Researcher: The target is a general odorant-binding protein 2-like from Papilio: MDMGLLHWCLSCALAGLALTAAPAAATAEIMSHVTAHFGQTLEECREESGLTMDMMEAFAHYWSEDFGKATVQREFGCALICMSHKFSLLQDDVRLHHLNMDDYIRSFPNGELLSTKMVSMIHECERQYDSVEDDCDRIVDVSLCFRSAAQREGIAPNLAMVEAALEQYT

The starting minibinder is: MTDEEKEERVQRIERKLRRLKRKNPGNPAIETFIFFILMQALYLAADPDDDPEDIEERVLSFMS

Predicted structure:
């Protein structure tokens, strides 16, 4: 309930603001909100996936420069699978559900500007790691690949974007 | 962005999160959201040399 209500309220409130933002700023704002919404499901999935407090802290570090393979455990991938399932973002074979992910991104203000690009970036990362059999390990690799791609494309969140995302909660 | 500008923005974020926390007392999902966002903001504001324990202490103080 809380996740769905916050998601809906956030989408409605951001529509007006995002329409006035520069494309790059709107892009970054969308990414910050997507990250925040995944964070909201973390408490539920932490219990299901066996995440420790250290692994919850790793989710908070996702966009930091020192987040990487050496700091990420398999349970992080398992938690992402749990979270993605709660939003119906995965197919039965634990690969991205392209239409549902597109719909999810478009539900945020100006999300239509990014949805095709983000889905394509995730799919390319999935193609690169398709040979990894363990779903949790593969999701870790795909997540790190996507983070790097988002940083290269200039759509990773920064401090200003986090602040902008919070306007809807206040 | 200067260190002063980063700190001012962090403080604005903290004020917004504190308001959200007061509006939703005892809600674990909201508490987890606040924890995650505050941690993310502090790490985005931090210099590479900053001590992670100082960040953690600030978050724990905020959440108490």
């Amino acid at each position: 309930m809380d996740m769905g209500l916050l998601h809906w309220c956030l989408s409605c409130a951001l529509a007006g603001l995002a329409l006035t933002a520069a494309p790059a700023a709107a892009t970054a704002e969308i990414m910050s909100h997507v990250t925040a919404h995944f964070g909201q499901t973390l408490e539920e999935c932490r219990e299901e996936s066996g995440l420790t407090m250290d692994m919850m802290e790793a989710f908070a570090h996702y966009w930091s420069e020192d987040f990487g393979k050496a700091t990420v455990q398999r349970e992080f991938g398992c938690a992402l699978i749990c979270m993605s399932h709660k939003f119906s973002l995965l197919q039965d074979d634990v690969r991205l559900h392209h239409l549902n992910m597109d719909d999810y991104i478009r539900s945020f203000p100006n999300g239509e500007l990014l949805s095709t690009k983000m889905v394509s970036m995730i799919h390319e990362c999935e193609r690169q790691y398709d040979s990894v059999e363990d779903d949790c390990d593969r999701i870790v690799d795909v997540s790190l690949c996507f983070r790097s791609a988002a940083q290269r494309e200039g759509i990773a969140p920064n401090l200003a974007m986090v602040e902008a995302a919070l306007e809807q909660y206040t | 962005m200067t260190d002063e500008e980063k700190e001012e923005r962090v403080q604005r974020i903290e004020r917004k999160l504190r308001r959200l926390k007061r509006k939703n007392p005892g809600n674990p999902a909201i508490e987890t959201f606040i924890f995650f966002i505050l941690m993310q903001a502090l790490y985005l504001a931090a210099d590479p040399d900053d001590d992670p324990e100082d960040i953690e202490e600030r978050v724990l103080s905020f959440m108490s």

Where do they meet?

Modeller: Binder helix 1 lies along the target's Leu159, Glu163, Leu166 and Glu167, while helix 2 reaches target Leu42, Glu43 and the stretch from Glu57 to His61. All structures and binding effects here, however plausible, are computed rather than measured.

Researcher: Binder Ile30 has no steady contact, Tyr43 hydrogen-bonds to target His61, and Leu44 touches target Asn158 and Leu159. How does I30V+Y43L+L44F stack up against the start?

Modeller: Roughly level in predicted binding, so the start remains the parent, the design we build on. Leu43 trades the hydrogen bond for packing, and Phe44 adds target Trp8, Trp63, Pro157 and Val162, without net benefit.

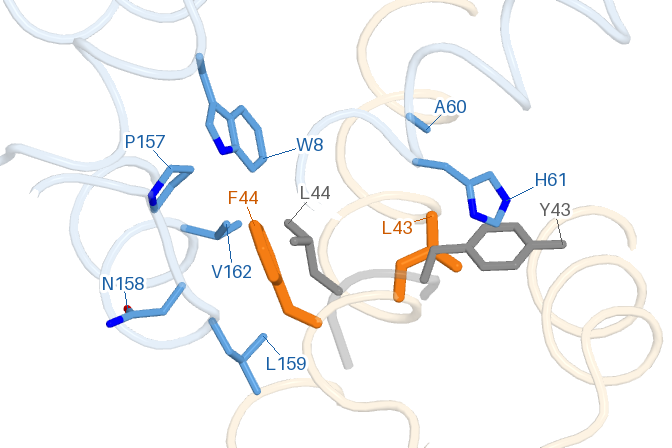
L44F and Y43L near target His61 and Leu159, with old side chains gray, new ones orange and target residues blue. The close-ups each come from a single predicted structure, whose polar contacts are dashed; some don't hold up in repeat predictions, and the text doesn't count them.

Researcher: Does R9N+K16E+A29Q improve binding? Binder Arg9 and Lys16 form salt bridges with target Glu163, Lys16 also with Glu167; Ala29 makes no steady contact.

Modeller: No, predicted binding is far worse. Those bridges vanish, despite new hydrogen bonds from all three replacements. An acid at 16 probably suits this acidic patch badly.

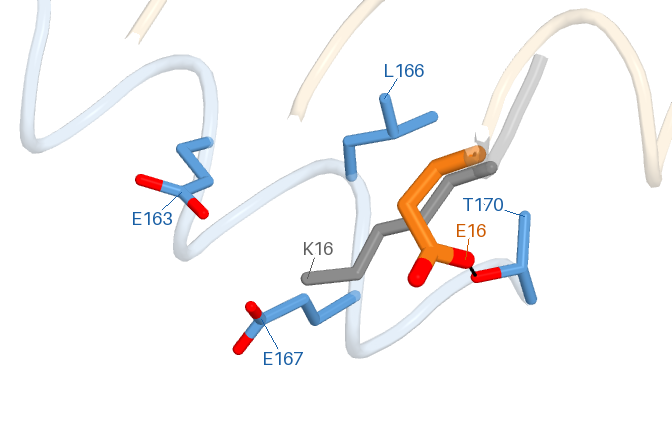
K16E beside target Glu163 and Glu167.

Researcher: Is A29P+T32V+I37R worth it? Besides Ala29, it replaces Thr32, which hydrogen-bonds to target Glu43, and Ile37, which grazes target Val162 and Leu166.

Modeller: Probably not; predicted binding falls steeply, with no reliable pose. Valine cannot make that hydrogen bond, and arginine brings charge near hydrophobic residues; either could contribute.

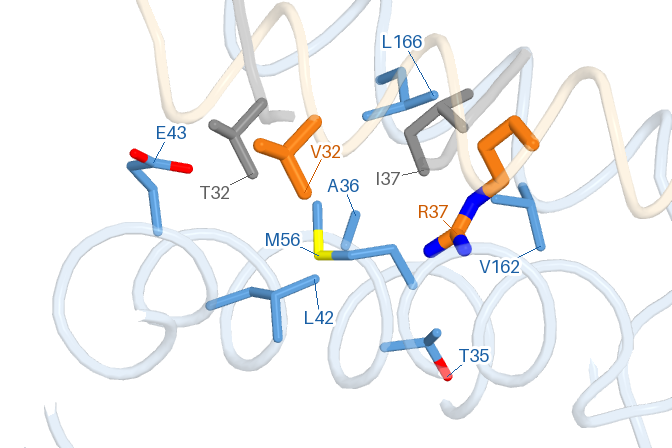
I37R and T32V with target Glu43, Val162 and Leu166.

Researcher: Binder Arg9, Arg12 and Lys16 all pair with target Glu163. Does R9A+R12W+K16T outperform the parent?

Modeller: No, it is predicted to underperform badly, and its placement is uncertain. Removing all three positive charges likely leaves the target's acids without partners.

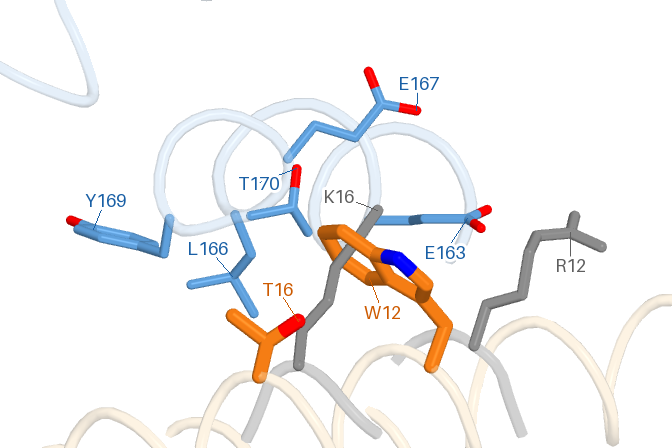
K16T and R12W near target Glu163 and Glu167.

Researcher: How does A29K+F35W+Y43L compare? Binder Ala29 and Phe35 lack steady contacts, and Tyr43 bonds to target His61.

Modeller: It comes out ahead in the predictions and becomes the parent. Lys29 forms a salt bridge with target Glu44, Trp35 rests on target Met56 and Glu57, and Leu43 on Ala60 and His61. Binder Lys16 loses its Glu163 bridge. Engaging more surface plausibly helps, though this variant cannot divide the credit.

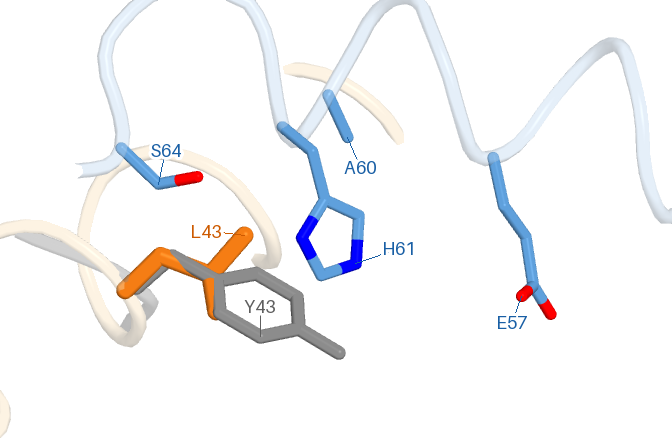
Y43L beside target Ala60 and His61.

Researcher: Binder Arg12 pairs with target Glu163, Met39 touches target Ala60, and Leu43 covers Ala60 and His61. Does R12D+M39V+L43S bind better?

Modeller: No, it is predicted to bind worse. Val39 keeps its contact, but Asp12 faces a like charge and Ser43 scarcely reaches His61, suggesting repulsion and lost packing.

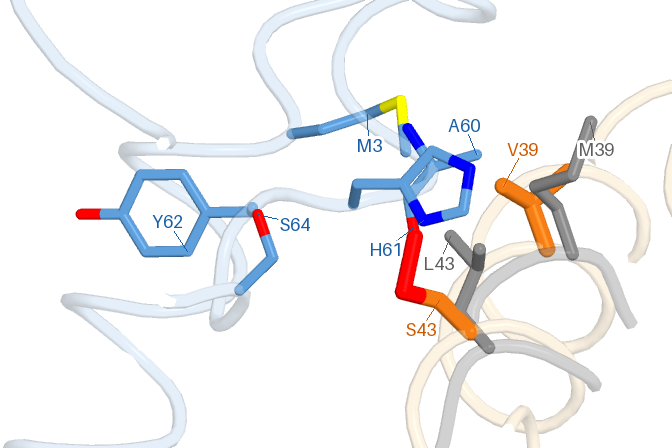
L43S and M39V near target Ala60 and His61.

Researcher: Would A41G+L43V+L44I be worthwhile? Binder Ala41 brushes target Leu159, Leu43 covers Ala60 and His61, and Leu44 meets Asn158 and Leu159.

Modeller: Probably not; binding is expected to fall. Ile44 keeps its partners, but Val43 loses Ala60. Glycine and beta-branched residues may also weaken the helix, outweighing a restored bridge from Lys16 to target Glu163.

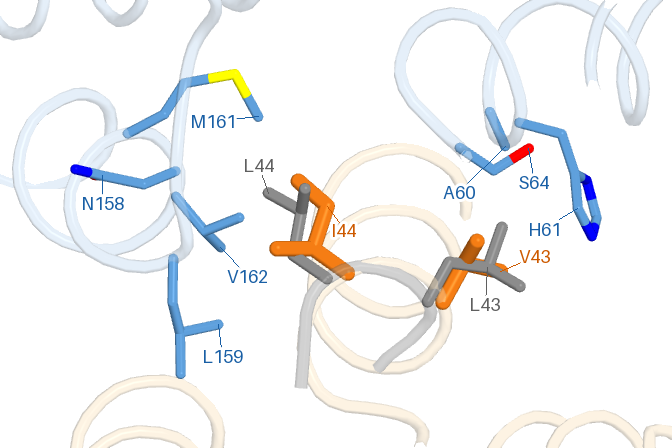
L44I and L43V with target His61, Asn158 and Leu159.

Researcher: Binder Arg9 lies against target Leu159 and Ala160 and pairs with Glu163. Does R9V outperform the parent?

Modeller: Yes, it does in the predictions, and is carried forward. Val9 packs against Leu159 and Glu163, and binder Lys16 regains its Glu163 bridge. A compact hydrophobic group may suffice here while Arg12 and Lys16 supply the charge. Both earlier variants replacing Arg9 also removed Lys16.

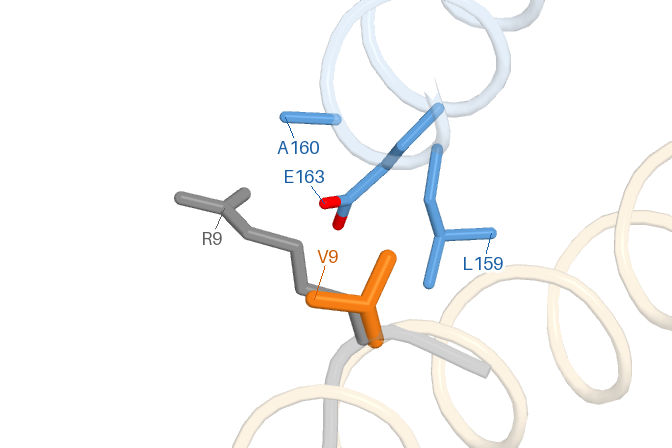
R9V beside target Leu159, Ala160 and Glu163.

Researcher: Where does I13M+K16Y+L44I stand? Binder Ile13 touches target Glu163 and Leu166, Lys16 bridges Glu163 and Glu167, and Leu44 meets Asn158 and Leu159.

Modeller: Far behind on predicted binding. Met13 adds Val162 and Ile44 keeps its partners, but Tyr16 retains only Leu166. The lost salt bridges are a likely cause.

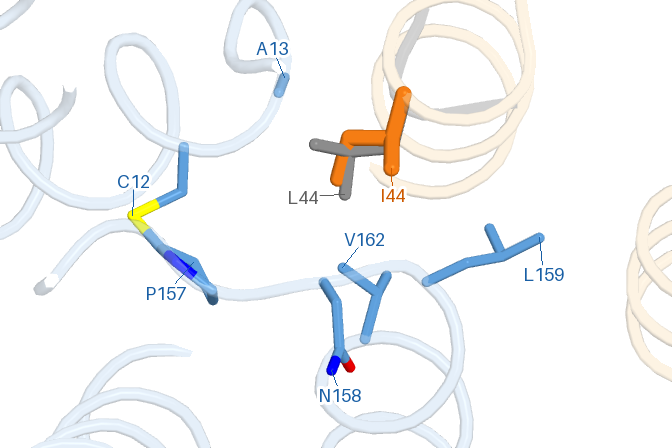
L44I near target Asn158 and Leu159, with the old binder laid onto the new pose.

Researcher: Binder Lys29 pairs with target Glu44, Ile30 has no steady partner, and Leu43 covers target Ala60 and His61. Does K29A+I30V+L43Y raise binding?

Modeller: No, predicted binding drops. Ala29 and Val30 settle against target Ala36, and Tyr43 recovers its hydrogen bond. The Glu44 bridge is gone and binder Phe33 and Phe36 lose some packing, which may explain it.

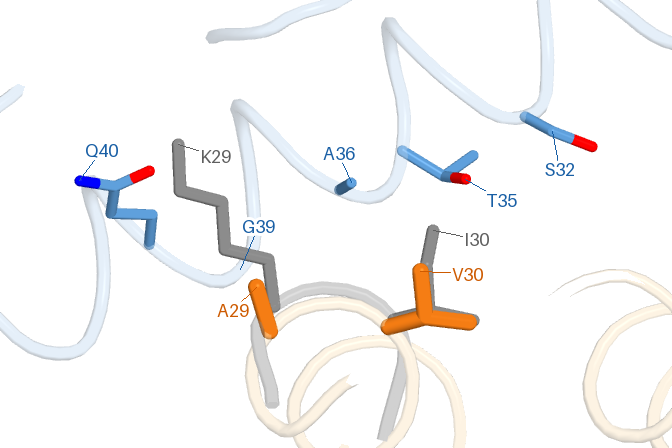
K29A and I30V near target Ala36 and Gln40, with the old binder laid onto the new pose.

Researcher: Is L17M+K23L+A41I worth trying? Binder Leu17 rests on target Leu166, Lys23 has no steady contact, and Ala41 skims target Leu159 and Val162.

Modeller: Probably not; a large loss is predicted. Ile41 now presses on both residues, but Met17 hardly reaches Leu166, and binder Ile37 leaves target Ala36. Extra bulk at 41 may disturb the fit.

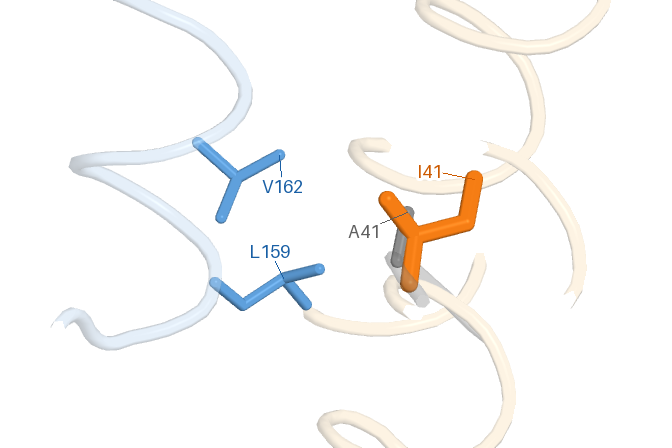
A41I beside target Leu159 and Val162.

Researcher: Does K23V+K29N+F36S outperform the parent? Besides Lys23 and the bridging Lys29, it replaces Phe36, which sits among target Thr35, Gly39, Leu42, Phe59 and Ala60.

Modeller: No, it falls far short in the predictions. None of the new residues makes steady contact, the binder shifts, and its Thr32 leaves target Leu42 and Glu43. Losing an aromatic anchor and a salt bridge together probably unseats helix 2.

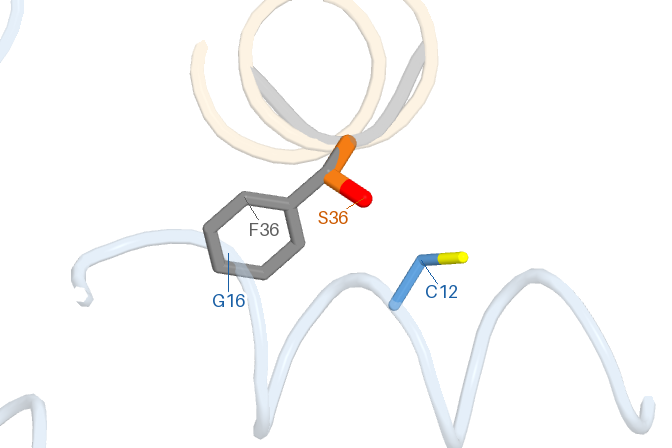
F36S near target Cys12 and Gly16, with the old binder laid onto the new pose.

Researcher: Binder Trp35 lies on target Met56 and Glu57. How does W35F stack up?

Modeller: Behind the parent in predicted binding. Phe35 keeps only Glu57, although binder Thr32 picks up Met56. As a lone replacement, this supports the larger ring, presumably for its reach.

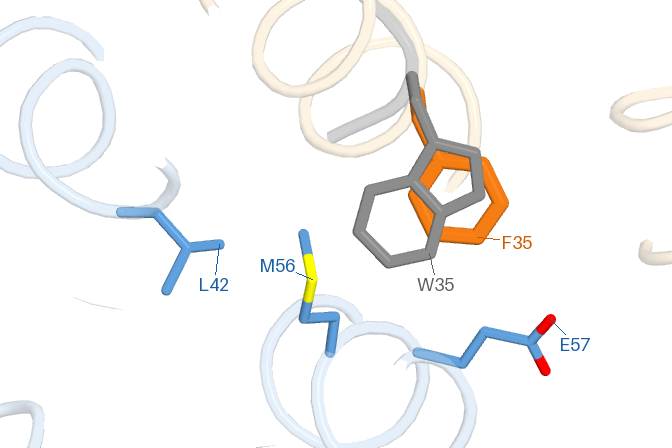
W35F beside target Met56 and Glu57.

Researcher: Binder Lys29 touches target Glu43 and pairs with Glu44. Does K29Y bind better?

Modeller: No, binding is predicted to weaken. Tyrosine touches both glutamates but cannot form the salt bridge, so the charge itself seems to matter.

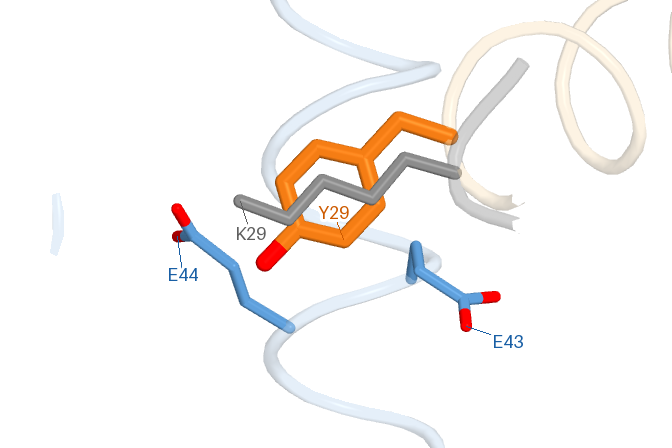
K29Y beside target Glu43 and Glu44.

Researcher: Binder Leu38 has no steady target contact. Is L38A worth it?

Modeller: Probably not; predicted binding falls. Alanine makes none either, so contacts don't explain this. Leucine may support the binder's own fold.

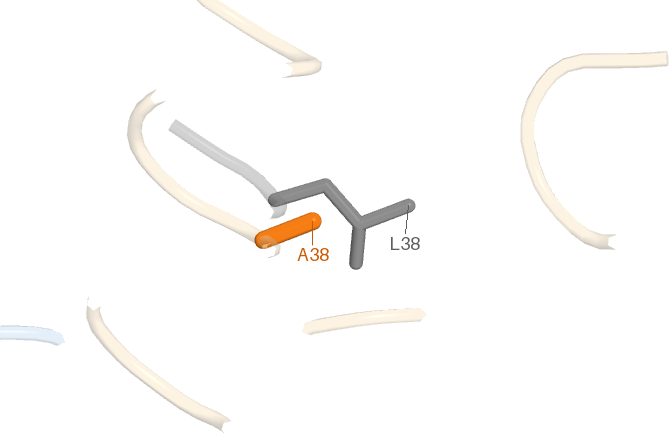
L38A, with no target residue close enough to draw.

Researcher: Binder Phe33 touches target Ala36, Gln40 and Tyr169, Phe36 sits by target Leu42 and Phe59, and Ile37 meets Ala36 and Leu166. Does F33H+F36W+I37K outperform the parent?

Modeller: No, it is predicted to do far worse, with no dependable pose. Polarity, bulk and charge enter a largely hydrophobic patch together, and any could be responsible.

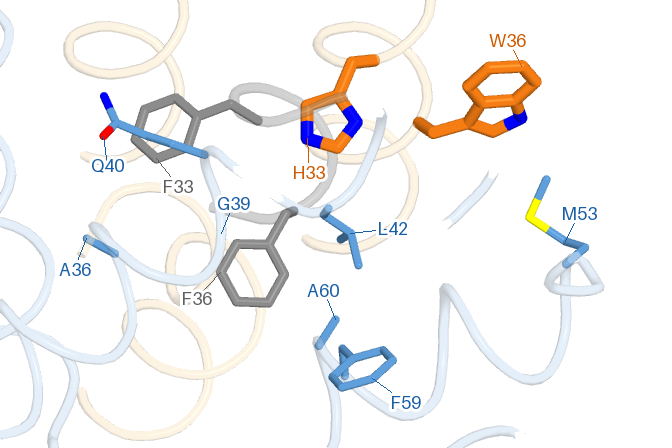
F36W and F33H near target Ala36, Leu42 and Phe59, with the variant laid onto the parent's pose.

Researcher: How does V10T+F33Y+I37A compare? Alongside Phe33 and Ile37, it replaces Val10, which touches target Leu159.

Modeller: Far behind in the predictions, again without a trustworthy placement. Added hydroxyls and a shorter side chain at 37 probably erode hydrophobic packing.

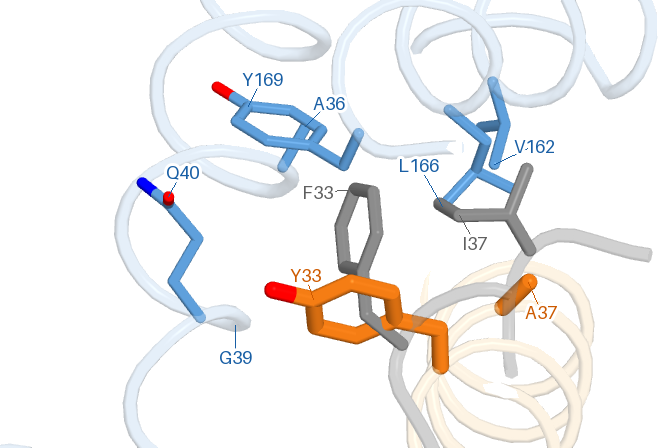
F33Y and I37A with target Ala36, Leu166 and Tyr169.

Researcher: Which design is best overall?

Modeller: The one carrying R9V+A29K+F35W+Y43L, predicted to bind far better than the start, with a confidently modelled interface: MTDEEKEEVVQRIERKLRRLKRKNPGNPKIETFIWFILMQALLLAADPDDDPEDIEERVLSFMS

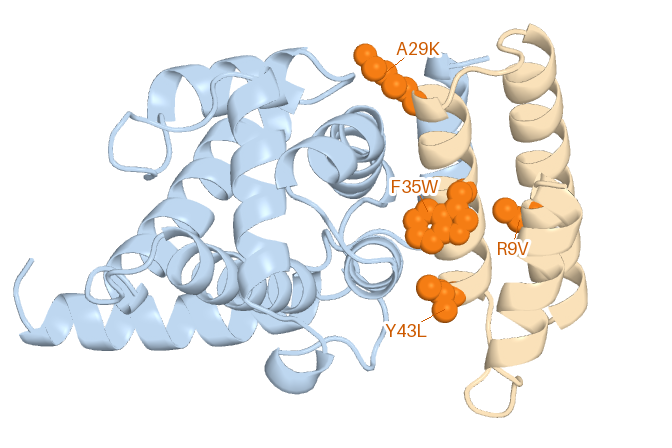
The final complex, target pale blue and binder pale orange, with side chains that differ from the start as orange spheres.

Researcher: So what does this target want?

Modeller: The predictions favor a hydrophobic centre flanked by positive charge. The centre uses binder Phe33, Phe36 and Ile37 against the target's Ala36, Leu42, Phe59 and Leu166, with Val10, Ile13, Leu17 and Leu44 along the target's Leu159 to Leu166. At the edges, Arg12 and Lys16 pair with target Glu163, Lys16 also with Glu167, and Thr32 hydrogen-bonds to target Glu43, while Leu43 covers Ala60 and His61. The evidence for those positions comes from combined replacements.

Single replacements favor valine over arginine at binder position 9, lysine at 29 facing target Glu44, tryptophan at 35 over target Met56, and keeping Leu38. The predictions argue against acidic or neutral residues at 12 and 16, polar or smaller residues in the centre, and assuming that more contacts mean tighter binding.